The starting design is a helical minibinder of 91 residues, directed against a DUF1027 domain-containing protein from Clostridium sp.

Target sequence: MKDIIVLNDKKYKIIDNYGNCIKIEEIESFLTSYFDIYDYICGDYAYDRLRLKGFCDKENKNLNKINDIKGYEKYISDLCSYKCKHFLLKKEKTK

Starting design: MEEIFKVFDLALELAEKFAKAKNASEFKALLDEIYDKQKEIFDKLGLEDAKAKLEEKIKEAKSAKSKEERLEAFDEIMDYFLEEVYRKLRQ

Predicted structure:
């Protein structure tokens, strides 16, 4: 089951929420304009503090080998070998 | 570890500056700042080979001409930096 949350007045679909670690105010404090170009926002607590990373769908003009969403599971696997808390959010399209 | 928190804070600071860099000239200035700050962390961690590779990546990034090329260069540098620090701190 997927839920919708609002961050900085934008809607995101919750794709993953391992460890139920989504805290809206905390995410908003780190979510700068740098992340506006990404289709996804990934967060993790591998080091007991929130770290954010942006990912792109293949249709995004800003897609590169570093930010491709296909690398998300490897990124988390490398980072969270022992099941660290993490999440993946997908930006909803504006109608 | 307090060092990793400084790395996370630096990454956010540099990402915000990247979002504000509107042209190649501002990006090149940012690259010099990135190198100065990241090499300091590599020096503290004793990562001399990683520092040399970082310098090469910074030099290559200065040839980026488009917004997309600048983003890819920035992403590659930030990913490399975090990966090397992460590897060191997990030893």
């Amino acid at each position: 089951m997927k839920d919708i949350i609002v961050l900085n007045d934008k809607k995101y679909k919750i794709i993953d929420n391992y460890g139920n670690c989504i805290k809206i105010e905390e995410i908003e404090s780190f979510l700068t304009s740098y992340f506006d170009i990404y289709d996804y926002i990934c967060g993790d607590y591998a080091y007991d503090r929130l770290r954010l990373k942006g990912f792109c769908d293949k249709e995004n003009k800003n897609l590169n080998k570093i930010n491709d969403i296909k690398g998300y599971e490897k990124y988390i696997s490398d980072l969270c070998s022992y099941k660290c808390k993490h999440f993946l959010l997908k930006k909803e399209k504006t109608k | 570890m307090e060092e990793i928190f400084k790395v996370f804070d630096l990454a956010l600071e540099l990402a915000e500056k990247f979002a504000k860099a509107k042209n190649a000239s501002e990006f090149k200035a940012l690259l010099d700042e990135i190198y100065d700050k990241q090499k300091e962390i590599f020096d503290k961690l004793g990562l001399e080979d990683a520092k040399a590779k970082l310098e090469e990546k910074i030099k290559e990034a200065k040839s980026a001409k488009s917004k997309e090329e600048r983003l890819e260069a920035f992403d590659e540098i930030m990913d490399y930096f975090l990966e090397e620090v992460y590897r060191k701190l997990r030893q």

Structures and outcomes alike are computed rather than measured, so every statement about binding is a prediction.

The binder rests on the target through helices 1 and 4. In helix 1, I4, F5, F8 and D9 meet the target's Y47, R49 and R51, while L12, A15, E16, F18 and A19 lie along its F30, T32 and Y34. In helix 4, L71 through D79 face the target's Y34, I37, Y38 and the loop from N62 to I66, and Y86 lies against its Y47 and L79. All substitutions are in the binder, and each mutant is built on, and compared with, the best design so far.

Introduced into the binder, Y86→M leaves the predicted affinity about the same. The tyrosine in helix 4 packs against the target's Y47 and L79, whereas methionine reaches only Y47. A flexible hydrophobic chain appears to be an adequate substitute for the ring, and the starting design stays.

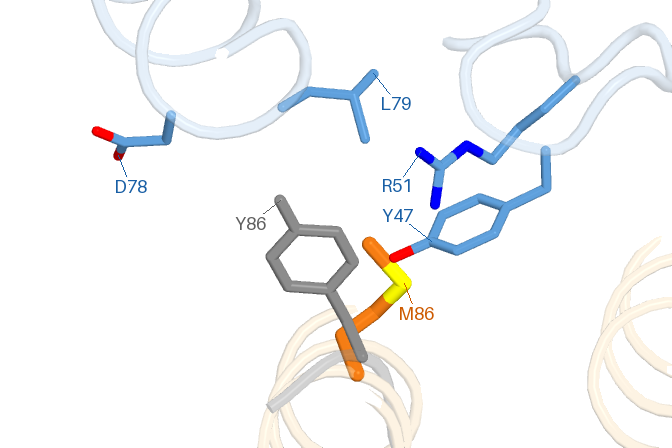
Y86→M beside target Y47, R51, D78 and L79, with the old side chain gray, the new one orange and the target's residues blue. The close-ups each come from a single predicted structure, whose polar contacts are dashed; the text goes by what most predictions agree on, which may be fewer bonds.

For the E16→Y/E68→S/L82→F/Y86→R mutant, the predicted affinity declines. F82 settles against the target's R51, and R86 keeps the tyrosine's packing while adding a hydrogen bond to the backbone of Y47. However, Y16 gives up the hydrogen bond to target T32, and S68 loses a marginal contact with K61 and N62. These losses may outweigh the gains, but no single substitution can be blamed.

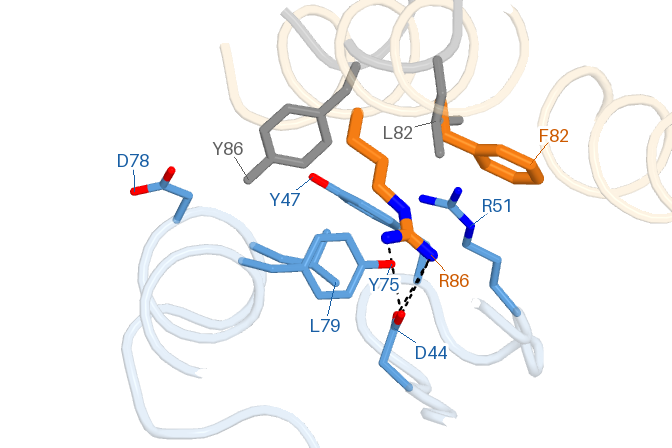
Y86→R and L82→F near target Y47, R51, Y75 and L79.

The A15→V/E68→D/L71→Y mutant's affinity is predicted to sink far below that of the starting design. No reliable bound arrangement emerges, so there are no new contacts to read. A15 normally lies against target Y34, and L71 against I37 and N62. Enlarging both could crowd this patch.

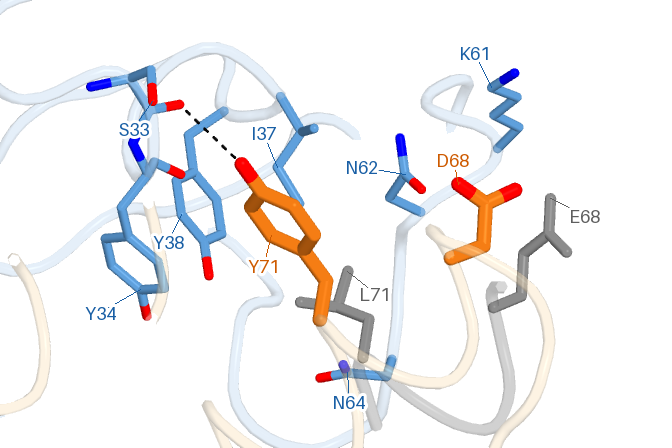
L71→Y and E68→D near target Y34, I37, K61 and N62.

Introduced together, I4→F/A19→Y/D75→W/R90→F severely compromise the predicted affinity. Again the binder finds no convincing placement. Every new side chain is aromatic, and tryptophan removes the carboxylate that hydrogen-bonds to the target's Y34, Y38 and N64. That is a plausible cause, though the other rings may contribute.

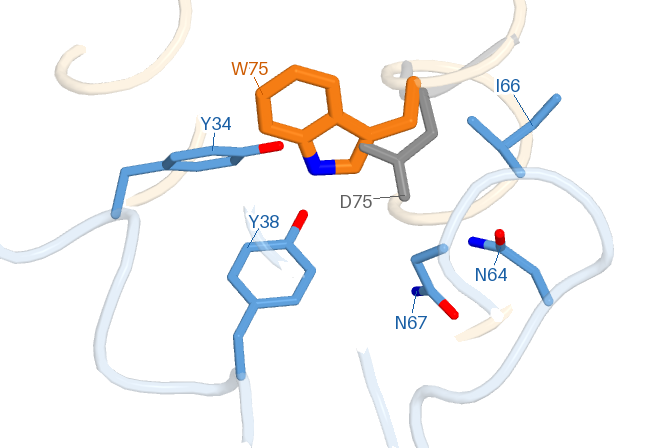
D75→W laid onto the earlier design's pose, near target Y34, Y38, N64, I66 and N67.

For the D75→E mutant, the predicted affinity improves greatly. Glutamate carries the same charge one methylene farther from helix 4. It keeps the hydrogen bonds to target Y38 and N64, trades the one to Y34 for one to N67, and packs against I66 and N67. The extra reach probably fits the carboxylate better to this polar loop. Elsewhere, binder E76 takes over from D79 against I66, D79 pairs with target K53, and R90 hydrogen-bonds to Y47. This becomes the best design so far.

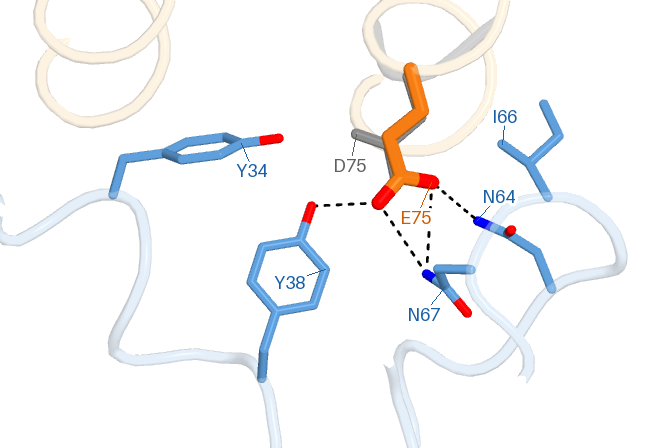
D75→E among target Y34, Y38, N64, I66 and N67.

The F5→M/A15→V/F74→I/R90→K mutant's modelled affinity falls far below that of the best design so far. With no dependable pose, the cause is uncertain. The substitutions remove aromatic rings from beside target R49 and Y34 and shorten the side chain that bonds to Y47 and the backbone of target L79. A15→V has now appeared in two such mutants, but never alone.

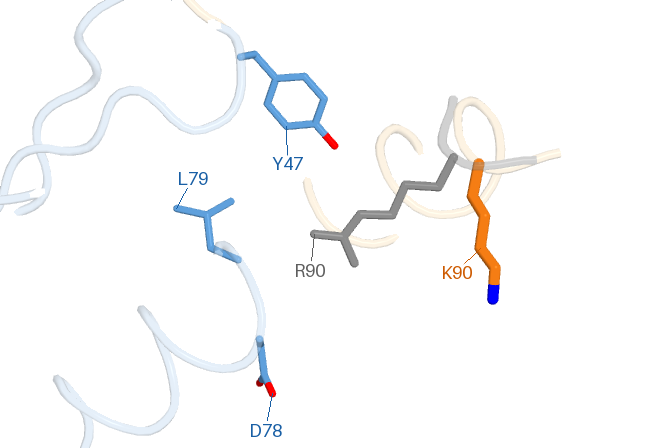
R90→K laid onto the earlier design's pose, near target Y47, D78 and L79.

Introduced into helix 1, I4→P conserves the predicted affinity. Proline packs against target Y47 as isoleucine does, and the first turn of a helix usually accommodates its constrained backbone. Isoleucine is retained.

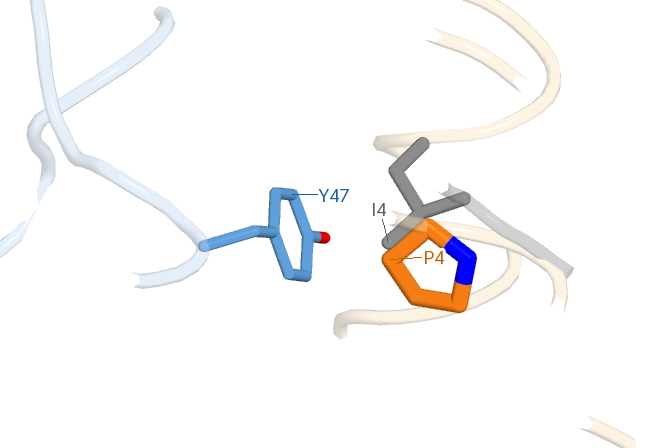
I4→P beside target Y47.

For the S25→K mutant, the predicted affinity holds steady. Neither side chain at this helix 2 position has a lasting contact with the target, so little change is expected. Binder L82 now packs against target R51, without evident benefit, and serine stays.

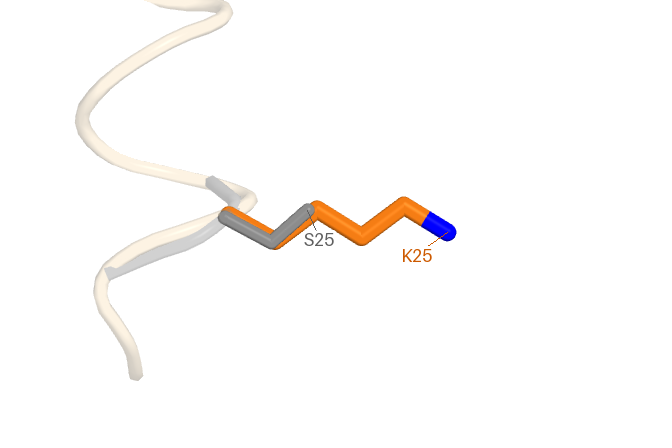
S25→K, with no target residue close enough to be drawn.

The L12→K/F74→L/D79→G/Y86→I mutant's affinity is expected to drop well below that of the best design so far. K12 still lies against target F30, but L74 only grazes Y34, and G79 forfeits the salt bridge to K53. I86 keeps Y47 while losing the target's R51 and L79. New packing by binder L71 and L82 apparently cannot compensate, and glycine may also destabilize helix 4.

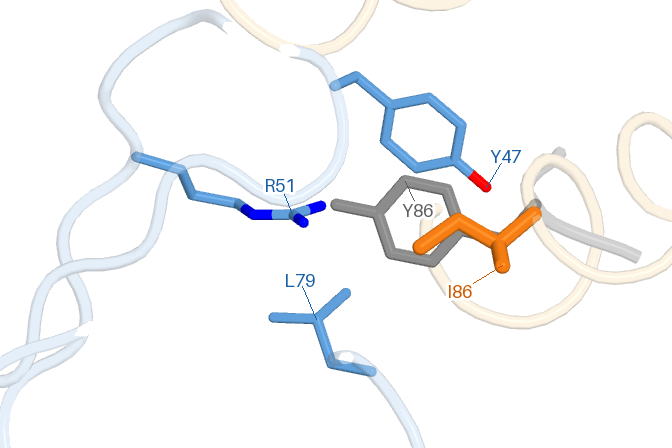
Y86→I near target Y47, R51 and L79.

Introduced alone, E75→A sharply lowers the predicted affinity. Alanine cannot form the hydrogen bonds to target Y38, N64 and N67, and packs against Y34 and I37 instead. The binder shifts, gaining a salt bridge from E72 to target K61 but pulling L12 off F30 and A19 off Y34. Because one substitution does all this, the glutamate appears to anchor the whole pose.

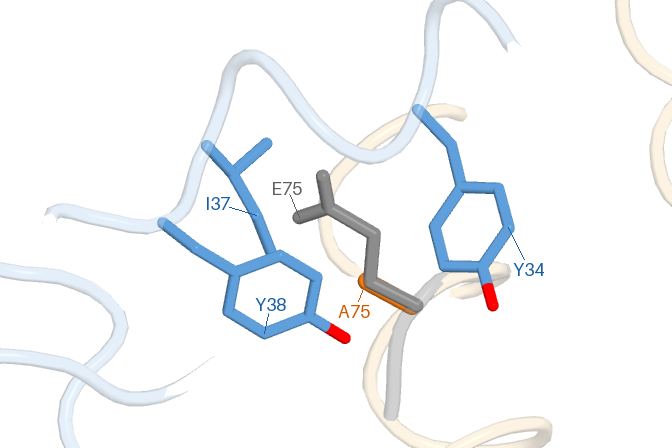
E75→A near target Y34, I37 and Y38, with the old binder laid onto the new pose.

For the L12→H/A19→F/E75→Y/E76→M mutant, the predicted affinity declines. Binder Y75 packs against the target's Y34, I37 and Y38 and bonds to the backbone of Y34, but abandons N64 and N67. The pose shifts again: H12 moves to target T32, M76 moves to N64, F19 has no steady partner, and D9 loses its salt bridge to R49. This fits an anchoring role for E75, without isolating it.

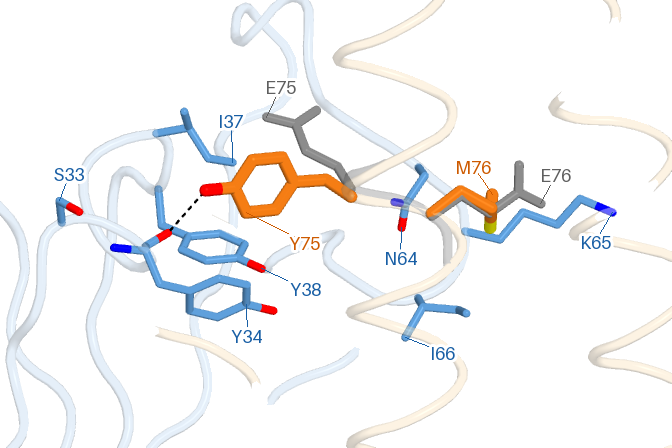
E75→Y and E76→M near target Y34, I37, Y38, N64 and I66, with the old binder laid onto the new pose.

The E76→M mutant's predicted affinity stays level with that of the best design so far. Methionine packs against target I66 just as glutamate does, suggesting that this contact needs no charge. Binder R90 loses its hydrogen bond to Y47 at no apparent cost. E76 is kept.

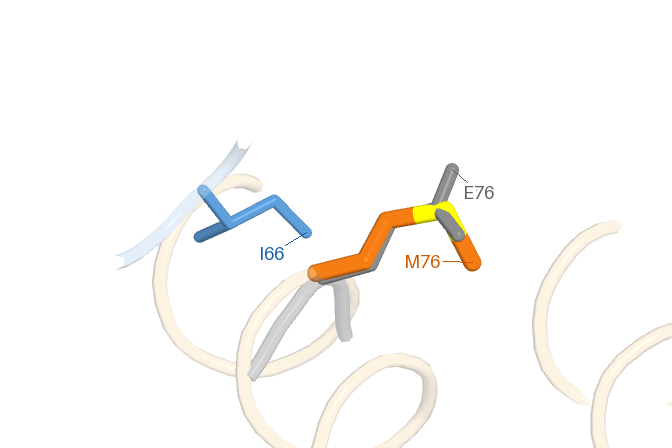
E76→M beside target I66.

Introduced into the design that now carries E75, Y86→M again conserves the predicted affinity. Here the tyrosine also packs against and hydrogen-bonds to target R51. Methionine gives up both R51 and target L79, keeping only Y47, so those extra contacts seem dispensable. The substitution is not carried forward.

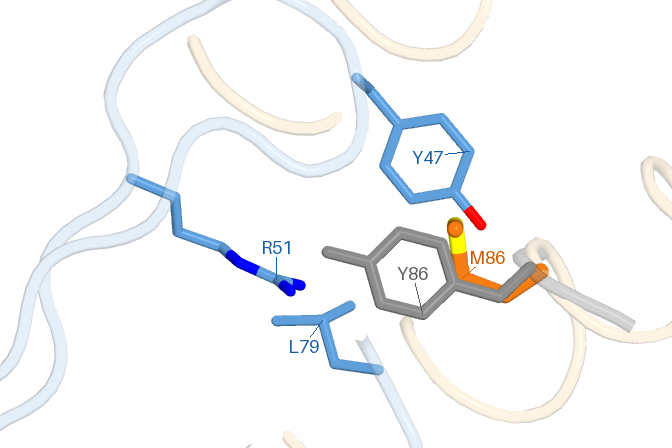
Y86→M near target Y47, R51 and L79.

For the F8→I/D9→H/E16→W mutant, the predicted affinity falls steeply. No trustworthy complex is obtained. F8 had spanned the target's Y47, R49 and R51, D9 had paired with R49, and E16 had no steady contact. Histidine cannot replace the negative charge facing the arginine, which may matter, but its effect is inseparable from the others.

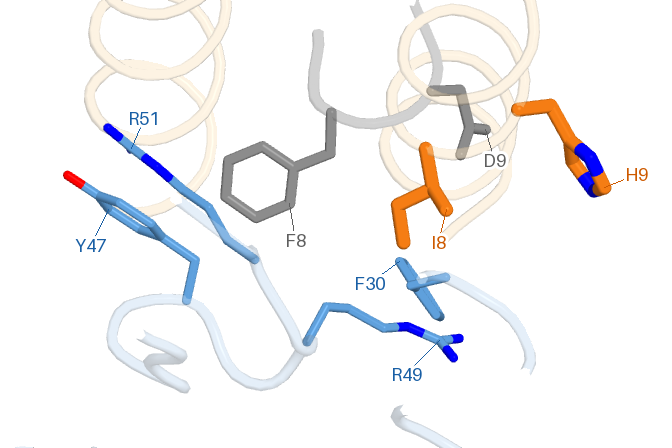
F8→I and D9→H near target F30, Y47, R49 and R51.

The F5→D/L12→Q/A15→P mutant's affinity is predicted to rise above that of the best design so far. D5 keeps the backbone hydrogen bond with target R49 and replaces ring packing with a salt bridge, a natural match for arginine. Q12 and P15 still lie against F30 and Y34, although proline within a helix usually brings strain. Binder F8 gains contact with target L50, and A11 and L82 with R51, while R90 lets go of Y47. The salt bridge is an attractive but unproven explanation. All three substitutions are carried forward.

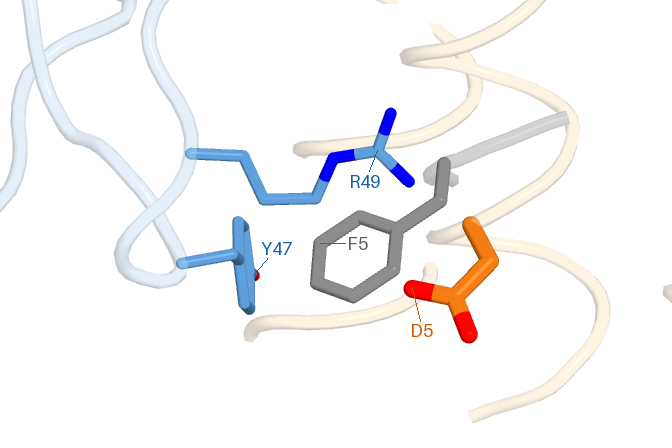
F5→D beside target Y47 and R49.

Introduced together, F8→L/D79→L/L82→Q/Y86→M improve the predicted affinity further. L8 keeps the target's Y47 and R49 but releases L50 and R51. Binder L79 trades the salt bridge to K53 for hydrophobic packing on target Y75. Q82 preserves the leucine's packing and adds a hydrogen bond to R51, perhaps replacing the one lost with Y86, while M86 lies against target Y47 and L79. Since Y86→M alone was neutral in earlier designs, the gain probably involves the other changes. This is the new best design so far.

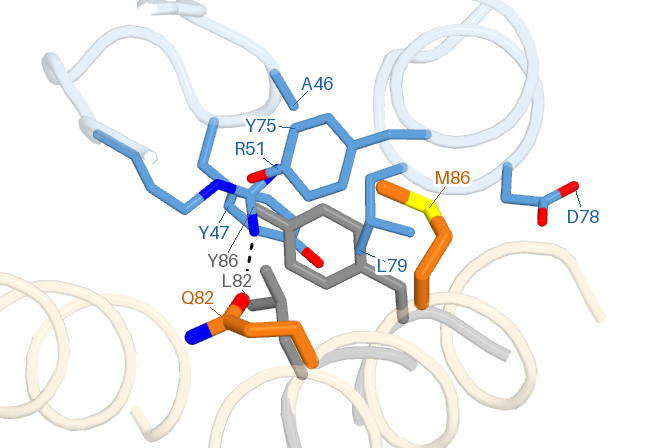
Y86→M and L82→Q near target Y47, R51, Y75 and L79.

For the F18→L/E75→D/R90→M mutant, the predicted affinity drops sharply. L18 still packs against target Y34, but M90 loses the hydrogen bonds to the backbone of S77 and D78. The shorter D75 bonds to Y34 in place of Y38, N64 and N67, and binder D5, A11 and Q82 also lose interactions. Reversing the earlier gain at position 75 is the likeliest cause.

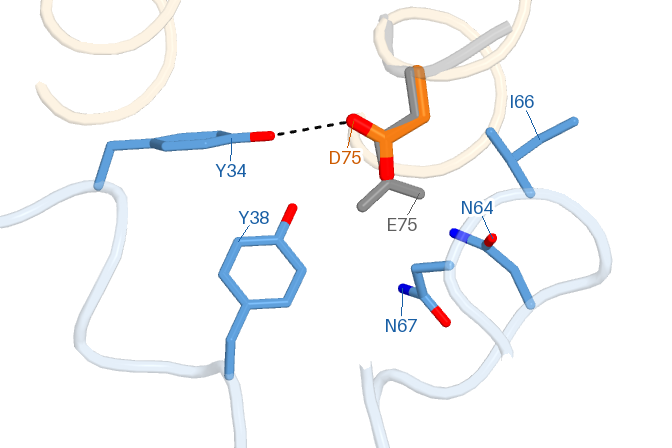
E75→D among target Y34, Y38, N64, I66 and N67.

The R90→N mutant's modelled affinity stays level with that of the best design so far. Asparagine, at the end of helix 4, no longer reaches the backbone of target S77 and D78. Those bonds therefore seem to add little, which also makes R90→M a less likely culprit in the preceding mutant. R90 stays.

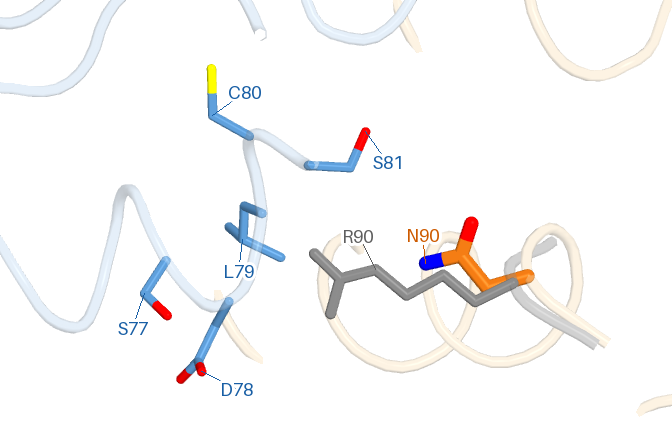
R90→N near target S77, D78, L79 and S81.

Introduced together, I4→V/Q12→L/E16→Q/L89→M conserve the predicted affinity. V4 and M89 still pack against target Y47, L12 against F30, and Q16 against T32. These positions appear to accept similar side chains, and the return to leucine suggests that Q12 was not the main source of the earlier gain. None is adopted.

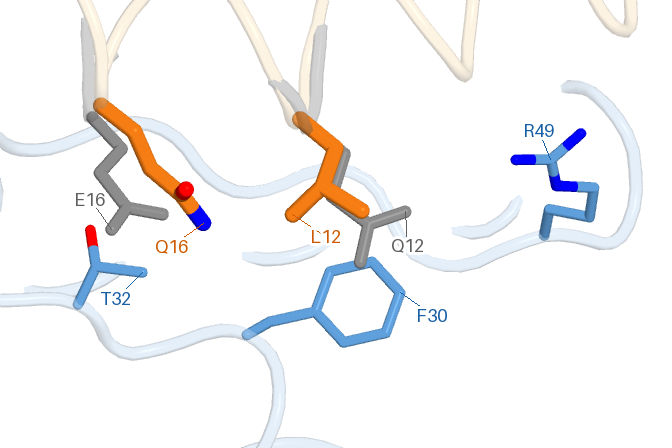
Q12→L and E16→Q near target F30, T32 and R49.

The best design overall carries F5→D/F8→L/L12→Q/A15→P/D75→E/D79→L/L82→Q/Y86→M. Its interface is modelled with confidence, and its predicted binding is far better than that of the starting design.

Final design: MEEIDKVLDLAQELPEKFAKAKNASEFKALLDEIYDKQKEIFDKLGLEDAKAKLEEKIKEAKSAKSKEERLEAFEEIMLYFQEEVMRKLRQ

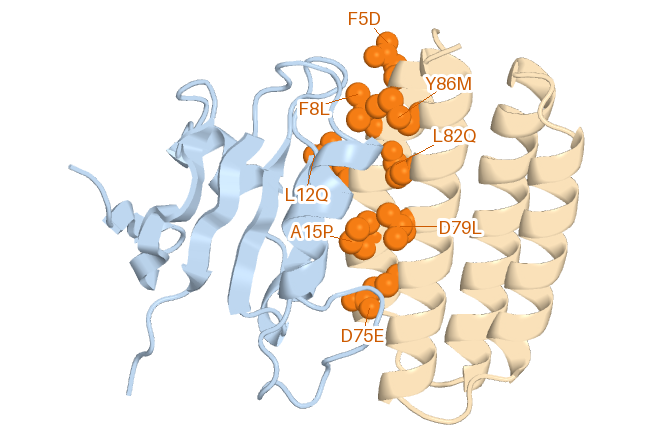
The whole final complex, with the target pale blue, the binder pale orange and the side chains that differ from the start as orange spheres.

Above all, the predictions favor glutamate at binder position 75, with the length and charge to engage the target's Y38, N64 and N67. They also favor, on the evidence of combined substitutions, acidic residues at 5 and 9 facing target R49, leucine at 79 against target Y75, and glutamine at 82 to bond with R51. Target Y47 suits nonpolar packing from positions 4, 8, 86 and 89, none of which has to be aromatic. Around target Y34, the favored designs keep compact residues at 15 and 19 and phenylalanine at 18 and 74. Positions 12, 25, 76 and 90 tolerate some change.

The predictions argue most clearly against shortening E75 or removing its carboxylate. Valine at 15, large rings at 19 or 71, glycine at 79 and the loss of D9 also call for caution, although each was tested only alongside other substitutions.